# A nanobody against Pseudonocardia immunity protein 35

The target is immunity protein 35 of a polymorphic toxin system from Pseudonocardia, possibly a single domain of it. Its site includes a helix carrying L54, G55, L57 and A58, the adjoining E59 and R60, a strand from A72 to A77, and a largely nonpolar stretch from G87 to I96.

Target sequence: MSRTEVRRDDGELIGFVEPAPDGGGWRALAVFGAELATAPDRDSAIAEVRAAGLGVLAERWWYRDGEEWLPAAILEAAPGRVVAVVGDAAQFVGVIGNPDVAIPLTLTGPDAAALRRRAV

Starting nanobody, numbered sequentially along the chain: QVQLVESGGGSVQPGGSLRLSCVVSGYPLFIIPGGWFRQVPGKGLEWVSGIWWNIDLTYYADSVKGRFTISQDNAKNTVYLQMNSLKPEDTAMYYCAARIFSLGSLRAFDYWGKGTQVTVSS

Predicted starting complex, target first:
């Protein structure tokens, strides 16, 4: 169960790597625990985390709501926790000037890890 | 420090066109959603248009669809609003806004420009 921190040269935590549960290889993880990529070995997974960096937080993410995937925008991230605005893309854009149209969610542990970079 | 600076406002006759620019300066880490809002004196803010910078996905209020086009230039950290077929009711102060991650923080904050005036009159 050895999850290894990946840090930039300035010491900033940017993600994790860990062995894949039941396949050969390794998982590259974002700071909040969601999968970025898989790789054949630890050094390759570290490279995937470094390539993604913190810029991955600015990407469009996807939240599973029952059988559907909804777009998500990350507002805050920490190990095992993410705060995101979820739902209709117009609601996301309207949040800046109209907080009543978007409801941010705080996701922890497995729920934070379930966010995806790609729908489906 | 991060700043948003609008430009391109001015006076134009009905049916005319203007192009607004919003430049994000300072040391932004990442910009997620950005957009344009407007305010007529004595009225509340009205959302006009928005864009997800990293996927170029755009949205418009019904009142401007087909007339306004939002776009971006990632290399310049700039978002644009092309306004065509302008009407007197488009007269307002136009503000750009964006949600931006700060350096050394894994939290995003909302930033607003000072506004640029658009006046549509004969």
């Amino acid at each position: 169960m050895s999850r290894t921190e990946v840090r930039r040269d300035d010491g900033e935590l940017i993600g994790f790597v860990e062995p894949a549960p039941d396949g050969g290889g390794w998982r590259a993880l974002a700071v909040f625990g969601a999968e970025l990529a898989t790789a054949p070995d630890r050094d390759s997974a570290i490279a995937e985390v470094r390539a993604a960096g913190l810029g991955v937080l600015a990407e469009r993410w996807w939240y599973r709501d029952g059988e559907e995937w909804l777009p998500a925008a990350i507002l805050e991230a920490a190990p095992g926790r993410v705060v995101a605005v979820v739902g209709d893309a117009a609601q996301f854009v309207g949040v800046i000037g109209n907080p009543d149209v978007a409801i941010p969610l705080t996701l922890t542990g497995p729920d934070a890890a379930a966010l995806r970079r790609r729908a489906v | 420090q991060v700043q948003l600076v609008e430009s391109g406002g001015g006076s134009v006759q009905p049916g005319g066109s203007l192009r607004l620019s919003c430049v994000v300066s300072g040391y932004p880490l990442f910009i997620i959603p950005g957009g344009w809002f407007r305010q007529v004196p004595g009225k509340g803010l009205e959302w006009v248009s928005g864009i997800w910078w990293n996927i170029d996905l755009t949205y418009y209020a019904d009142s401007v669809k087909g007339r306004f086009t939002i776009s971006q230039d990632n290399a310049k950290n700039t978002v644009y609003l092309q306004m065509n077929s302008l009407k007197p009711e488009d007269t307002a102060m136009y503000y750009c806004a964006a949600r931006i991650f700060s350096l050394g923080s894994l939290r995003a904050f909302d930033y607003w420009g000072k506004g640029t005036q658009v006046t549509v009159s004969s």

All structures and binding outcomes here are computed, and none has been tested experimentally. Each variant is built on the incumbent, the best design so far, and compared with it.

## CDR3 and the target strand

Carrying I51T+L106I, the modelled complex appears less stable than the incumbent. In the incumbent, CDR2's I51 only grazes target V93, while CDR3's L106 nestles against target V31, L54, L57 and A77 and forms a backbone hydrogen bond with A77. Isoleucine branches nearer the backbone and may fit this spot poorly, but the variant has no reliable pose, and either substitution could be responsible.

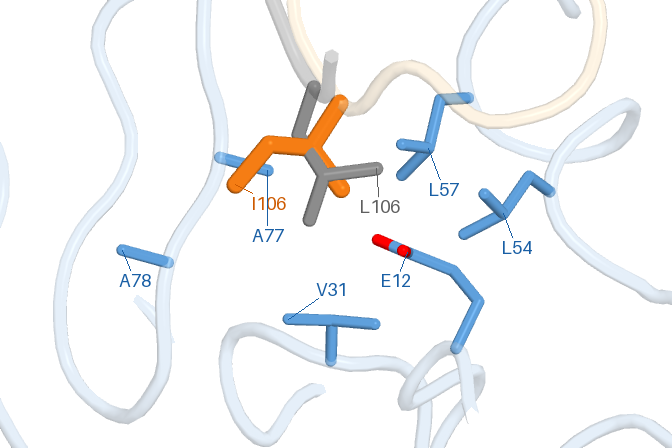
L106I near target V31, L54, L57 and A77, with the old side chain gray, the new one orange and target residues blue. The close-ups each come from a single predicted structure, whose polar contacts are dashed; a bond that most other predictions lack is treated as absent in the text.

R99I appears to impair predicted binding. In CDR3, R99 lies against target L75. Isoleucine is nonpolar but shorter and may not reach as far, although the model cannot place this variant well enough to tell.

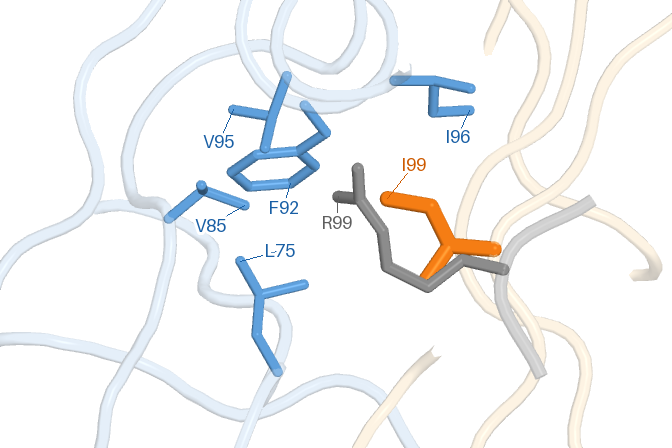
R99I near target L75, F92, V95 and I96.

The predicted binding outlook for F101A+A108V is likely negative. In CDR3, F101 covers target L57, I74 and L75, and A108 sits against target L75 with a backbone hydrogen bond to it. Removing the ring could leave a hydrophobic gap, and valine could crowd the paired backbones. With no dependable pose, both explanations remain inferences.

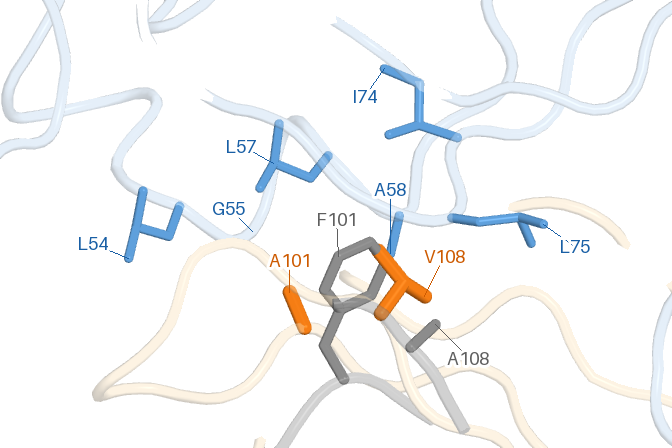
F101A+A108V near target L57, I74 and L75.

## CDR1 and CDR2 around the helix and R60

With F30L+I32V+I55E, the incumbent is predicted to be outperformed as a binder. Both CDR1 side chains shrink: L30 keeps target G55 but gives up target L54, and V32 still meets target A58. In CDR2, I55 rests on target R60, whereas E55 makes no persistent contact in this model. Binder W112 also loses target G97. These contacts do not explain the gain, and all three substitutions carry forward together.

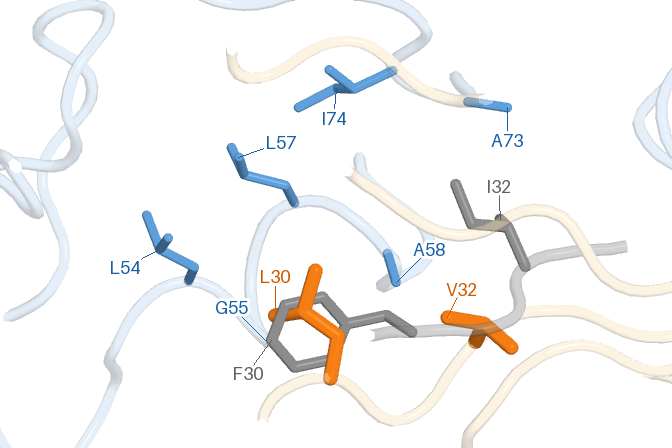
F30L+I32V near target L54, G55 and A58.

In the P33A variant, the modelled interaction is strengthened. This CDR1 position brushes target I96 as proline, and both V93 and I96 as alanine. Elsewhere, binder L103 gains target L54 and binder W52 loses target E59. Removing the proline ring may let the loops settle differently. P33A joins the incumbent.

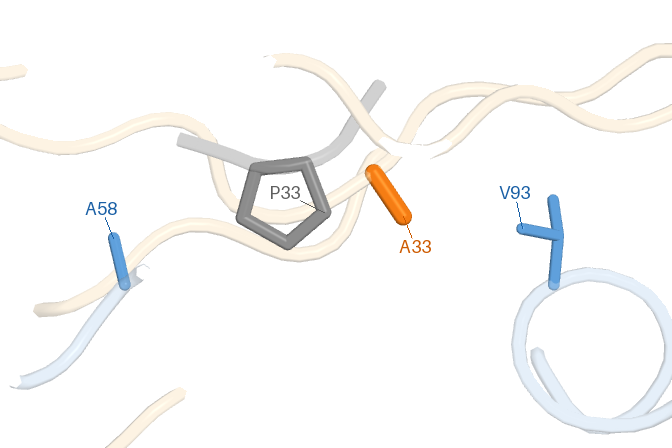
P33A near target A58 and V93.

Carrying the reversion E55I, the nanobody is probably a weaker binder than the incumbent, by prediction. In the current incumbent's model, binder E55 both touches target R60 and forms a salt bridge with it. Isoleucine keeps the touch but cannot pair with the charge. This lone substitution suggests that the acid is useful, so E55 stays.

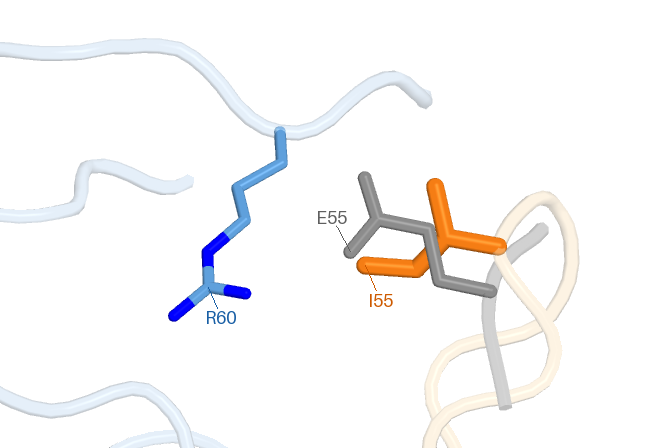
E55I beside target R60.

## The loops across the helix and strand

Carrying L30K+L106F, the modelled complex appears far less stable than the incumbent. Binder K30 touches target G55 and A58, as L30 now does. Binder F106 keeps the backbone bond to target A77 but loses target L57. Binder A33 and W52 gain target F92 and A72 respectively, while framework F37 loses target I96. A charge against the helix or a ring too bulky for its spot could account for the large drop.

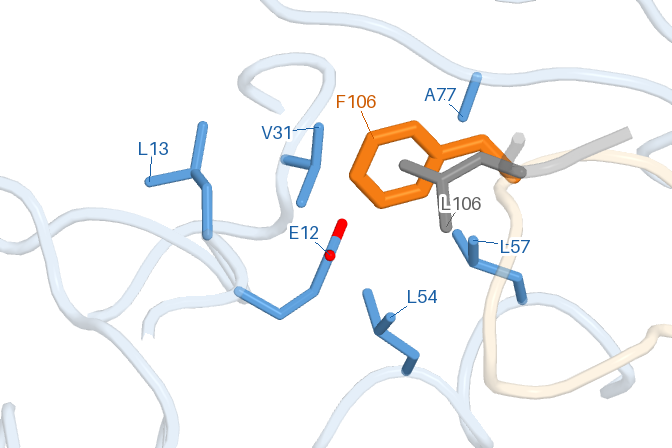
L106F near target V31, L54, L57 and A77.

N54G+L103Y+L106S appears to impair predicted binding. CDR2 position 54 is marginal before and after. In CDR3, Y103 trades leucine's contact with target L54 for a hydrogen bond to target R8, and S106 retains only the backbone bond to target A77. Binder R107 loses its salt bridge with target E76. Scattered new contacts apparently fail to offset the lost hydrophobic cover and charge pair.

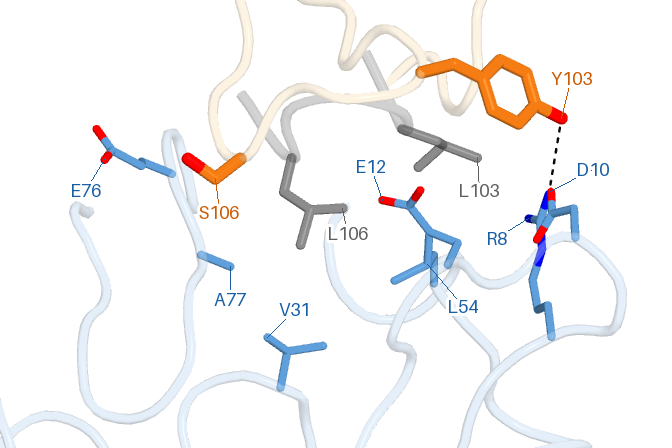
L103Y+L106S near target R8, V31, L54 and A77.

The predicted binding outlook for W52D is likely negative. CDR2's W52 spans target R60, A73 and F92, while aspartate only skims target A58 and R60. The salt bridge from binder E55 disappears, as do contacts from binder W47 and Y59, though binder N54 gains target A58. The broad ring seems to support its neighbors in a way that a second acid near the arginine cannot.

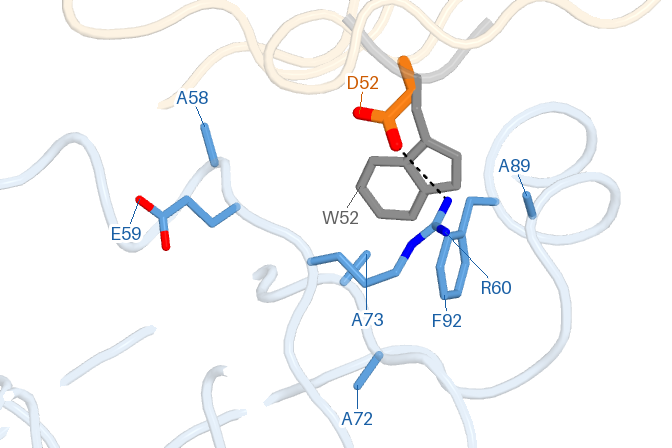
W52D near target A58, R60, A73 and F92.

With G34V+A98P+S105R, the incumbent is predicted to remain the better binder by far. Binder G34, A98 and S105 only graze target V93, I96 and A77, respectively, and the variant finds no convincing pose. Valine may crowd the base of CDR1, or proline may distort the start of CDR3, but the three effects cannot be separated.

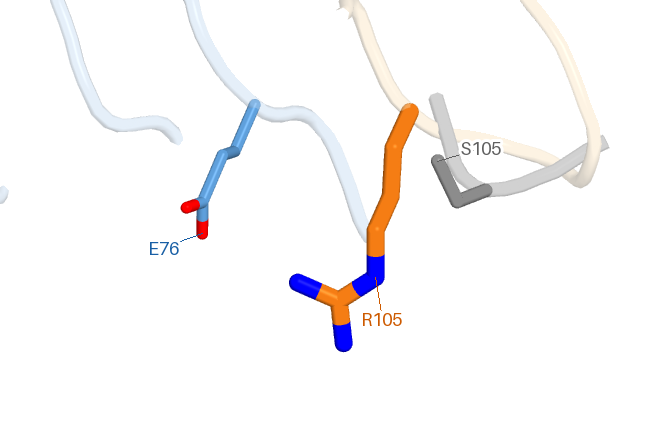
S105R near target E76.

In the S105A variant, the modelled interaction is roughly preserved. CDR3 loses a faint contact with target A77, and binder Y59 loses target A90. The serine hydroxyl seems to contribute little, and the incumbent is retained.

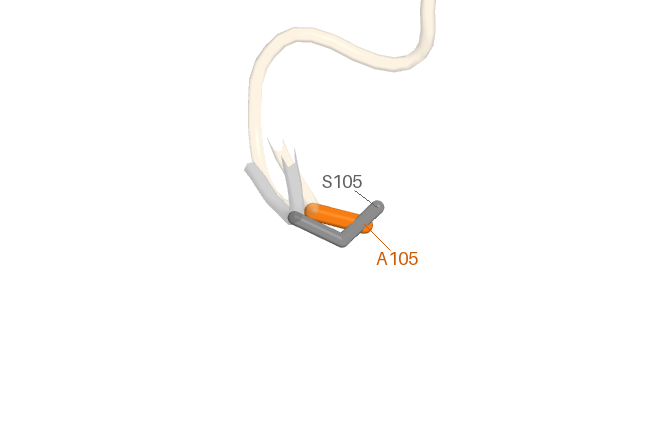
S105A, with no target residue close enough to be drawn.

Carrying N54M+L106R, the nanobody is probably a weaker binder than the incumbent, according to the model. Binder M54 loses asparagine's light contacts with target A58 and E59. Binder R106 keeps leucine's partners, adding a salt bridge to target E12 and another hydrogen bond to the A77 backbone. Binder D110 gains target G97, but F37 loses target I96 and L103 loses target L54. The cost of partly burying a charge may outweigh the new bonds, though N54M could also contribute.

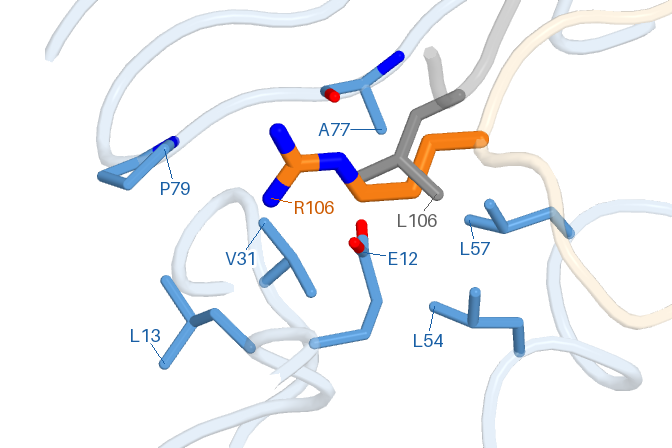
L106R near target E12, V31, L54, L57 and A77.

## The loop bases and the surface around V93

Carrying G34A+R99I, the modelled complex appears more stable than the incumbent, and both substitutions carry forward. Binder position 34 still only grazes target V93, while position 99 moves from target L75 and I96 to V93 and I96, a nonpolar pair suited to isoleucine. Binder A33 gains target A89, F37 shifts from target I96 to V93, and W47 trades target G94 for a hydrogen bond to the A90 backbone. Binder W52 loses target F92. R99I alone was unfavorable in the starting design, so its value probably depends on G34A, the intervening substitutions, or both.

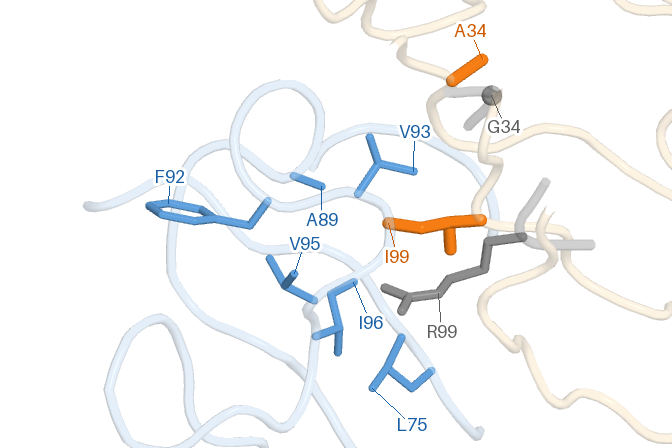
G34A+R99I near target L75, A89, V93 and I96.

V32P+G50R+L57F appears to impair predicted binding severely. In the incumbent, CDR1's V32 meets target A58, while CDR2's G50 and L57 lightly touch target A90 and R60, respectively. No trustworthy pose emerges. Proline could bend CDR1, and arginine may not fit where glycine leaves room, but neither is tested alone.

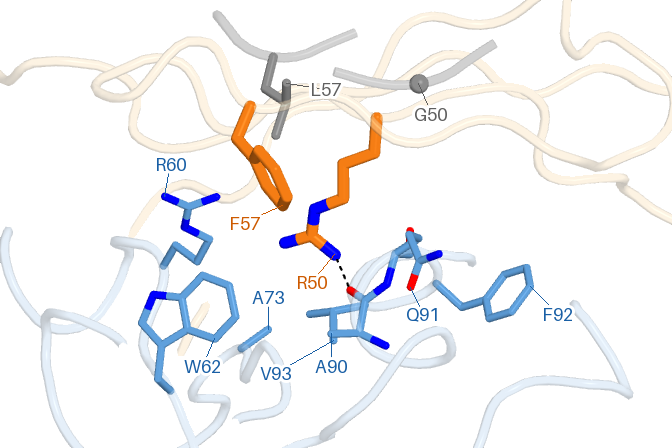
G50R+L57F near target R60, A90, Q91 and V93.

The predicted binding outlook for L57W+A108E is likely strongly negative. Binder L57 is at the fringe of target R60, whereas binder A108 lies directly against target L75. Glutamate would bring bulk and charge to that close, nonpolar contact. This is a plausible cause, but the pose is unresolved and tryptophan may share the blame.

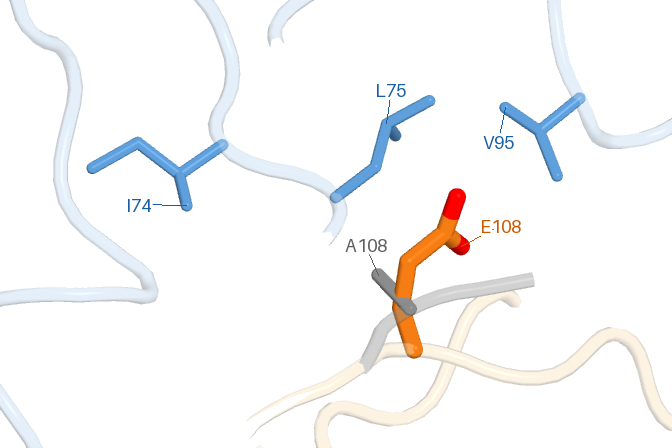
A108E near target I74, L75 and V95.

## The whole interface

The best design carries F30L+I32V+P33A+G34A+I55E+R99I. It is predicted to bind far better than the start, with moderate confidence in the modelled interface.

Final sequence: QVQLVESGGGSVQPGGSLRLSCVVSGYPLLIVAAGWFRQVPGKGLEWVSGIWWNEDLTYYADSVKGRFTISQDNAKNTVYLQMNSLKPEDTAMYYCAAIIFSLGSLRAFDYWGKGTQVTVSS

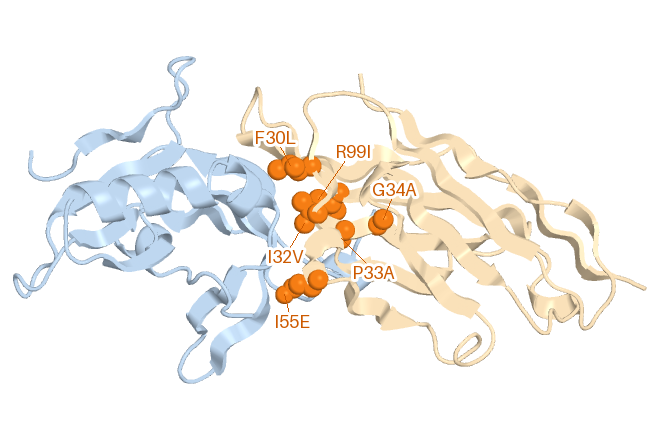
The final complex, with the target pale blue, the binder pale orange and side chains that differ from the start as orange spheres.

The predictions favor a CDR3 that pairs with the target's strand, through backbone bonds from binder L106 to target A77 and binder A108 to target L75. Binder F101, L103 and L106 supply hydrophobic cover for target L54, L57 and I74. They also favor retaining leucine at binder 106 and a small nonpolar side chain at 108, although every replacement there came with other substitutions.

Beside target R60, the single substitutions support a broad aromatic at binder 52 and an acid at 55. In CDR1, alanine is preferred to proline at 33, with modest nonpolar L30 and V32 facing the helix. Binder I99 suits target V93 and I96 in the final background, which includes A34. Binder W47, W52, Y59, D110 and W112 add hydrogen bonds along the target's D88 to I96 stretch.

The predictions argue against stripping large hydrophobic side chains from the contact surface. More tentatively, they disfavor new prolines at binder 32 or 98, bulky side chains at 34 or 50, and charges against nonpolar patches, even when a salt bridge comes with them.